Designing an antibody against a bacterial DUF2267 protein

The target is a DUF2267 domain-containing protein from bacteria: MPFPSEYQRATDHFCAFLTEVRDRCGYGSSHQAYTTVQGVFQVFRCRLSLADAIRFAGALPVGMRALFIADWDPDEERLPFIDHAQMNCEVSQLRSEHNFSTRTAIEEVATCLWLHVDREKLEAVLAKLPTAAADFWSPV

The starting antibody Fv, with its heavy (HC) and light (LC) chains each numbered sequentially: VH: EVQLLESGGGLVQPGGSLRLSCAASGFKFRNYSMGWVRQAPGKGLEWVSSIKSNGGSTYYADSVKGRFTISRDNSKNTLYLQMNSLRAEDTAVYYCAKRLSRIVPGALAYWGQGTLVTVSS VL: DIQMTQSPSSLSASVGDRVTITCRASQYVFFAMNWYQQKPGKAPKLLIYSATILRSGVPSRFSGSGSGTDFTLTISSLQPEDFATYYCQQSSNKPRTFGQGTKVEIK

Predicted starting complex, target first:
């Protein structure tokens, strides 16, 4: 039975993205890449309104979109955007039992994200978000 | 809105036992680490114990280790503190507390009203 | 365990005064330092988290500074409702630990 190609290739596309993150960050496993991406998404989404988070999620490929919204309490008190060094520390603290997140995890994941999304679609969504949200995903 | 309600405090003799409960509402309790903080009369705040969201890891202050057991029932949105071998120095108001978010390390944004535990002969 | 030392233990001040409370951690806590206000008979209230970030709804006269081991809470112009006890708390390491408190009293 035919399925939409987006869903048929979703797992392969997500695994390719994680492989890119693993290789750029120098991680020993794709699991380390997975938990790093998870942390980056969690740190980012807690700074968005629910509406803006849904808009951003809509620009992501299927596998990344699922990870972005997983385990989310949208009623949680919203945090302000702060400098990247502090947000990278938050990512590292989410993974404290593993102690392997890089100091530049946000920037590295952002670089990989832009290689693995529809760039025009992501650019259009980021243009409608607060400036700090767009800046979060800027590669250096 | 986040609400935390402690219960189970009271008067108990040294060596006795008491179980505190904290009923939680207004957030996805199962997604958060939870903890207990106590305050002896006229004294400062002391962290007592915390438990990870799935109950898999528990942590205790040295002053209570081996005597107190933290637990949770995610189906009932309830946090517990079993206190055994109570001593006079355990006399305090016990607060249940919730983090500001899952992201910010350990900042306790939401507190219950507290429940008084008095240990005396 | 990381010990938290606040200074001073108490202070007297007048409405309108600038108040400074310091907190020193016995080990590096980076910016995982939180500040609480507590009034008699009430639960503590989170004012500042991550050393410098003001919680939503907290007046802008409160500010936090520092990183690593040395931290400061400042009240730029003391108001009548600010007479309370203030606690610092590190959340870098378990067990999370509090300073002993600083009581701010009316002069």

Every structure and outcome here comes from computational prediction, and nothing has been measured.

Round 1 tries HC I103N with LC I53M/R55V, and computed binding drops sharply. In the starting design, HC Ile103 in CDR-H3 nestles among the target's Gln42, Val43, Cys46, Leu79, Glu90 and Leu94. In CDR-L2, LC Ile53 rests against target Pro80 and Ile82, and LC Arg55 forms a salt bridge with target Glu77. The variant cannot be placed reliably, so its contacts are unknown. Polar asparagine is probably a poor match for a largely greasy patch, though the LC replacements may also contribute.

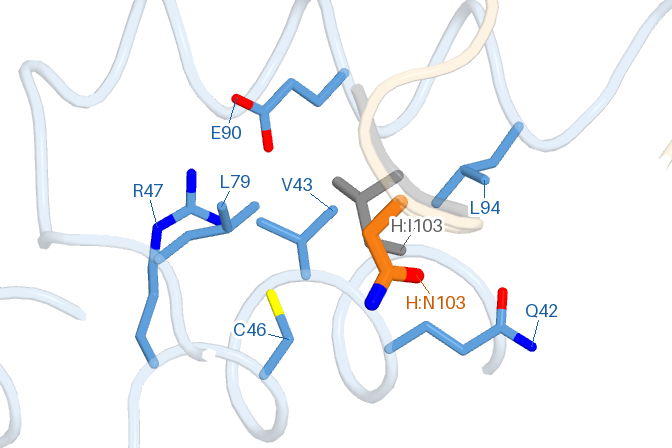
HC I103N near target Val43, Cys46 and Leu94, with the old side chain gray, the new one orange and target residues blue. In every panel, a dashed line is a polar contact in that particular model; the text goes by what most predictions agree on, which may be fewer bonds.

Round 2 combines HC I103K/Y110W with LC S50M and ranks far lower than the start. Again there is no trustworthy model of the complex. HC Tyr110 originally hydrogen bonds to target Glu77, while LC Ser50 only grazes target Gln86. This round and the previous one both put a polar side chain at HC 103, which suggests that the site prefers a hydrophobic one. Burying lysine's charge there would be costly.

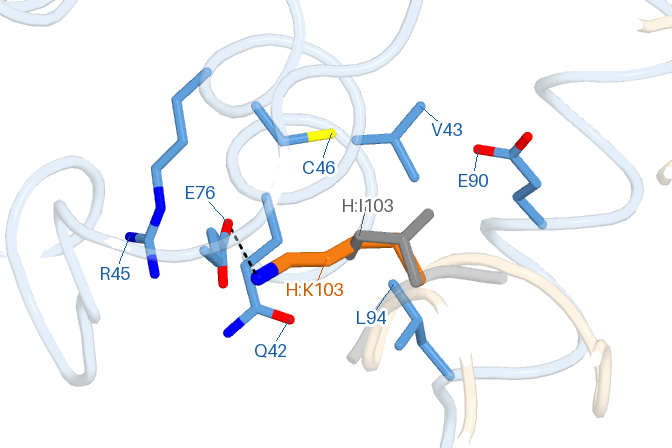
HC I103K beside target Val43, Arg45, Cys46 and Leu94.

With HC N31L/R102Q in round 3, computed binding rises substantially, and this becomes the best design so far. HC Arg102 in CDR-H3 sits close to the target's Arg45, another positive charge. Glutamine removes that pairing while keeping the hydrogen bonds to the backbone of target Asp71 and, through its own backbone, to Glu76. In CDR-H1, HC Asn31 hardly reaches target Asp71, whereas leucine lies along Asp71, Trp72 and Asp73. Less repulsion and a closer fit are both plausible causes, and the round cannot separate them.

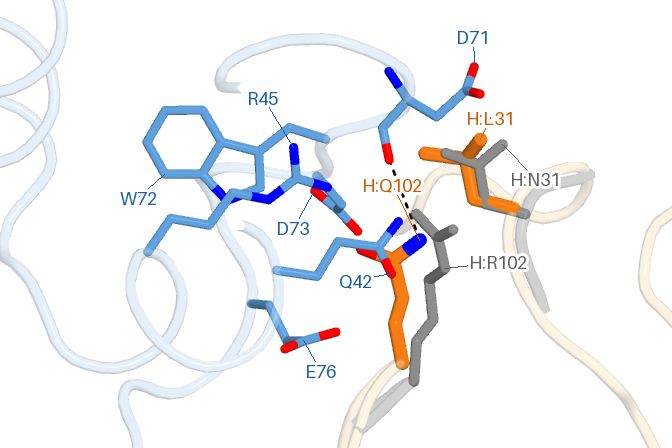
HC N31L/R102Q with target Arg45, Asp71, Trp72, Asp73 and Glu76.

Round 4 pairs HC S101A with LC R96L. It ranks lower than the best design so far, and both are dropped. HC Ser101 in CDR-H3 touches target Glu76 and Leu79, while alanine keeps only Glu76, although HC Ile103 picks up Leu79. LC 96 in CDR-L3 has no lasting target contact as either arginine or leucine. These small shifts leave the decline largely unexplained.

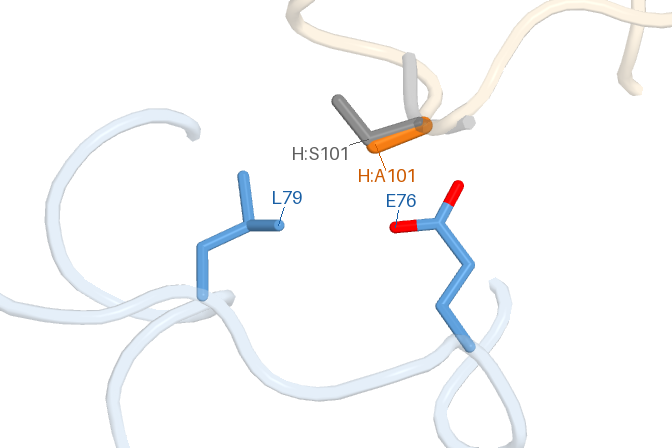
HC S101A next to target Glu76 and Leu79.

In round 5, HC L31I/Y32F and LC S92T send computed binding down. Isoleucine at HC 31 keeps contact with target Trp72 but loses Asp71 and Asp73. Phenylalanine at HC 32 still leans on target Glu76, but lacks the hydroxyl with which tyrosine hydrogen bonds to Asp73 and Glu76. LC Thr92 in CDR-L3 just brushes target Gln93. A looser hold on the acidic loop is the likely cost, and none of the three is kept.

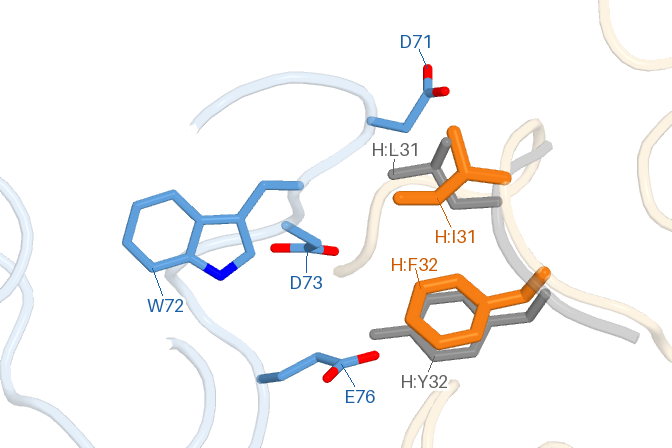
HC L31I/Y32F against target Asp71, Trp72, Asp73 and Glu76.

Round 6 brings LC F30D/I53V/S92Y, which ranks higher and becomes the best design so far. Neither LC Phe30 in CDR-L1 nor LC Ser92 holds a steady target contact, but the new aspartate meets target Cys89 and the tyrosine lies against Gln93, both in a helix. The smaller LC Val53 gives up target Pro80 and keeps Ile82. Elsewhere, HC Lys28 gains a salt bridge to target Asp73 and LC Tyr28 a hydrogen bond to target Arg103. Wider coverage of the helix may help, but no single replacement can take the credit.

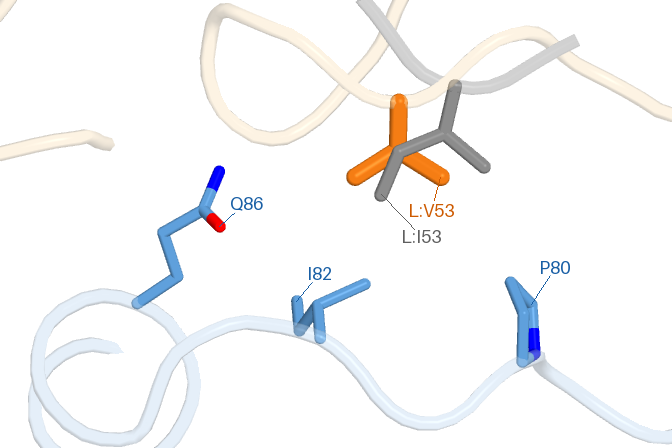
LC I53V near target Pro80, Ile82 and Gln86.

LC Y49M/S91T/Y92L, in round 7, leaves computed binding about level and is not carried forward. LC Thr91 makes a hydrogen bond to target Gln93, which serine only skims, while LC Leu92 loses most of tyrosine's contact with that same residue. The gain and loss may cancel. Framework position LC 49 stays at the fringe, near target Leu79, with either side chain.

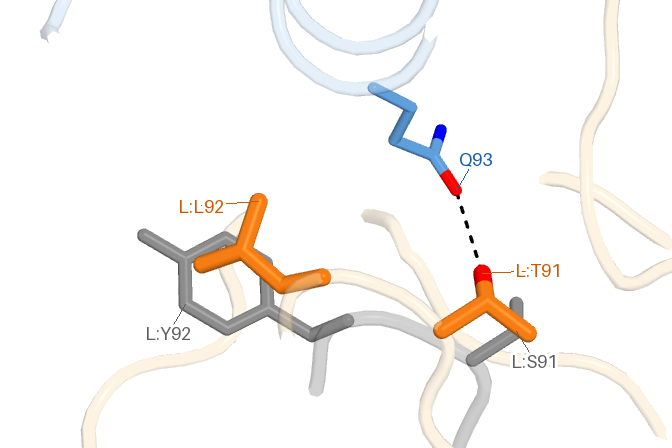
LC S91T/Y92L around target Gln93.

Round 8 tests HC K28R with LC F31P, and the ranking hardly moves. In CDR-H1, HC Lys28 forms salt bridges with target Asp73 and Asp75, and arginine trades these for hydrogen bonds to Asp73 and the backbone of Trp72. LC Phe31 spans target Ala85, Gln86 and Cys89, whereas proline reaches only Cys89. New contacts from HC Leu31, Tyr32 and Leu100 to the acidic loop perhaps compensate. The best design so far stands.

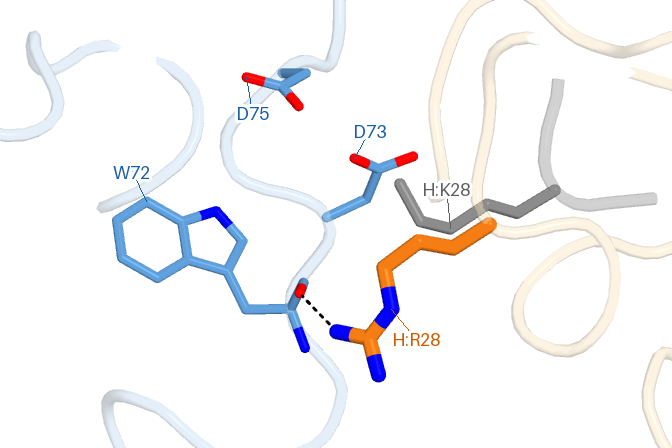
HC K28R alongside target Trp72, Asp73 and Asp75.

Computed binding goes down in round 9, with HC Y32R and LC S50R. HC Arg32 turns tyrosine's hydrogen bonds with target Asp73 and Glu76 into salt bridges. LC Arg50 reaches target Glu90 and Gln93 but loses serine's backbone hydrogen bond to Gln86. Meanwhile, HC Leu31, Ser101 and Pro105 each give up a contact. The long arginines may unsettle their neighbors, and exposed salt bridges often repay little of the cost of shedding water. Both replacements are set aside.

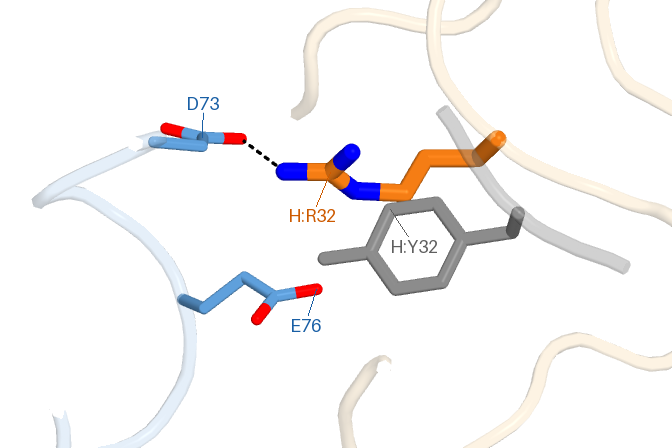
HC Y32R facing target Asp73 and Glu76.

Round 10, LC Y28F/F31P, ranks about the same as the best design so far, which stays in place. Without its hydroxyl, LC 28 loses the hydrogen bond to target Arg103, and LC Pro31 again touches only target Cys89. HC Lys28 loses its salt bridges, while HC Leu31 and Tyr32 gain contact with target Asp71 and Asp73, respectively. Together with round 8, this suggests that the aromatic ring at LC 31 is dispensable.

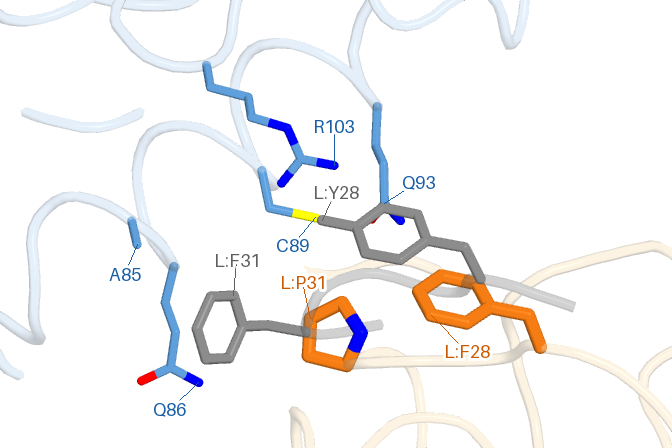
LC Y28F/F31P with target Ala85, Gln86, Cys89 and Arg103.

Round 11 makes HC V104I and LC Y92F, with no appreciable change in computed binding. The larger HC Ile104 in CDR-H3 presses against target Leu79 and Glu90, which valine only brushes, but HC Tyr32 and Ser101 lose some contact with target Glu76. LC Phe92 meets target Gln93 as tyrosine does, so the ring appears sufficient for that contact. Neither replacement is adopted.

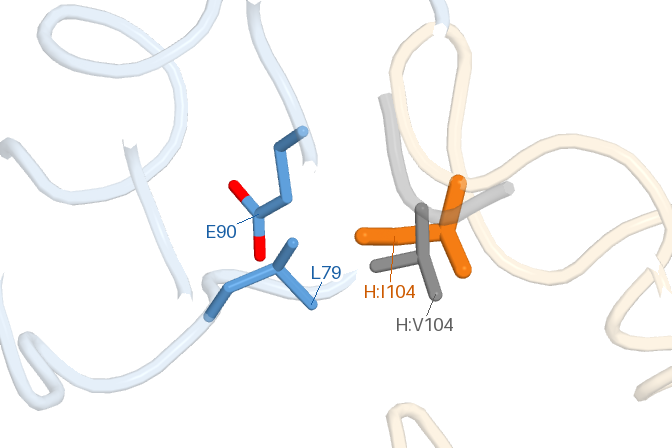
HC V104I near target Leu79 and Glu90.

In round 12, HC S101A/I103V ranks higher and takes over as the best design so far. HC Ala101 now touches target Leu79 as well as Glu76. HC Val103 keeps target Gln42, Val43, Cys46 and Leu94 and lets go of the charged Glu90. Unlike asparagine or lysine, valine preserves the hydrophobic character, and its smaller size may let the loop settle better. Alanine was also in the lower-ranked round 4, so its value may depend on the replacements around it.

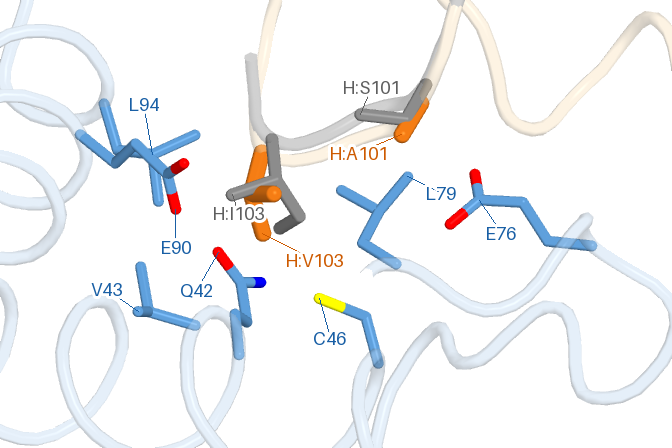
HC S101A/I103V among target Gln42, Val43, Cys46, Glu76, Leu79 and Leu94.

Round 13 introduces HC Y32H/R99A, and computed binding goes up, so both are carried forward. HC His32 stays against target Asp73 and Glu76 but hydrogen bonds only to Asp73. HC 99 in CDR-H3 has no steady target contact before or after, so any effect there is presumably indirect. HC Gln102 adds a hydrogen bond to the backbone of target Asp73 and HC Val104 meets target Glu90, while HC Tyr110 loses its bond to target Glu77. A compact polar ring may suit HC 32, though the loop could equally benefit from shedding Arg99.

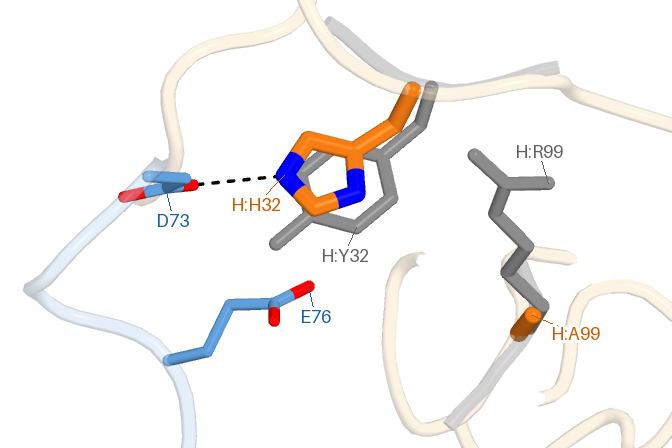
HC Y32H/R99A with target Asp73 and Glu76.

Round 14 combines HC L31K/K98R with LC N93L and ranks about level, so the best design so far is unchanged. HC Lys31 keeps target Asp73 but loses Asp71, and forms no salt bridge despite its charge. HC Arg98 and LC Leu93 lose faint contacts with target Glu76 and His98, respectively. A salt bridge from LC Arg55 to target Glu77 may offset these losses.

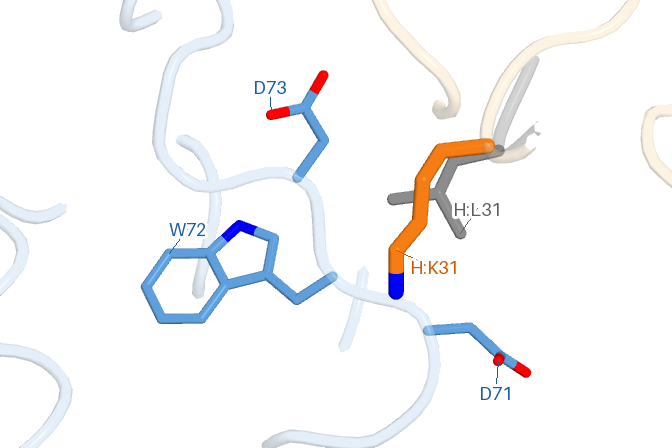
HC L31K beside target Asp71, Trp72 and Asp73.

The overall best is the round 13 design, which carries HC N31L/Y32H/R99A/S101A/R102Q/I103V and LC F30D/I53V/S92Y. It ranks far higher than the start, and its interface is predicted with confidence.

Its sequence is: VH: EVQLLESGGGLVQPGGSLRLSCAASGFKFRLHSMGWVRQAPGKGLEWVSSIKSNGGSTYYADSVKGRFTISRDNSKNTLYLQMNSLRAEDTAVYYCAKALAQVVPGALAYWGQGTLVTVSS VL: DIQMTQSPSSLSASVGDRVTITCRASQYVDFAMNWYQQKPGKAPKLLIYSATVLRSGVPSRFSGSGSGTDFTLTISSLQPEDFATYYCQQSYNKPRTFGQGTKVEIK

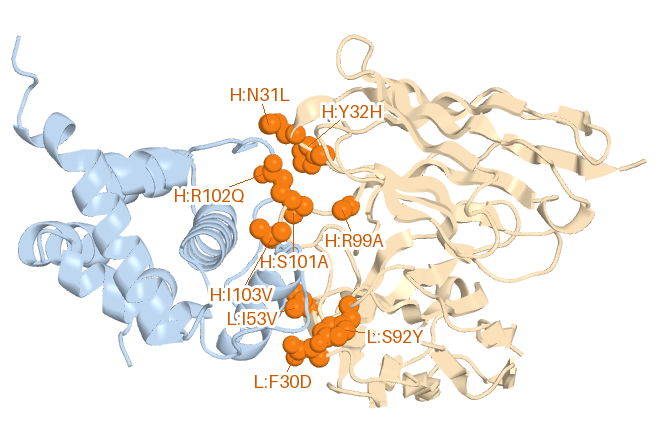
The final complex, with the target pale blue, the binder pale orange and side chains that differ from the start as orange spheres.

The predictions favor a binder that puts a compact hydrophobic side chain, such as valine at HC 103, into the helical patch of target Gln42, Val43, Cys46 and Leu94. HC Leu100 and Ala101 cover target Leu79 nearby. Along the acidic loop from target Asp71 to Glu76, they favor close fit and hydrogen bonding: leucine at HC 31, histidine at HC 32 and neutral glutamine at HC 102, with HC Lys28 supplying salt bridges that appear replaceable.

On the light chain, the favored design has a small hydrophobic residue at LC 53 against target Ile82, and LC Asp30 and Phe31 by target Cys89. LC Ser50 and Thr52 hydrogen bond to target Gln86, LC Ser91 to Gln93, and the backbone of LC Tyr92 to His98. LC 31 and 92 seem to tolerate some variety.

Since every round changes several residues, the warnings are inferences. The predictions argue against a polar or charged residue at HC 103, a positive charge at HC 102 beside target Arg45, and a side chain at HC 32 that cannot hydrogen bond. They also give no support to adding positive residues simply because the target's loop is acidic.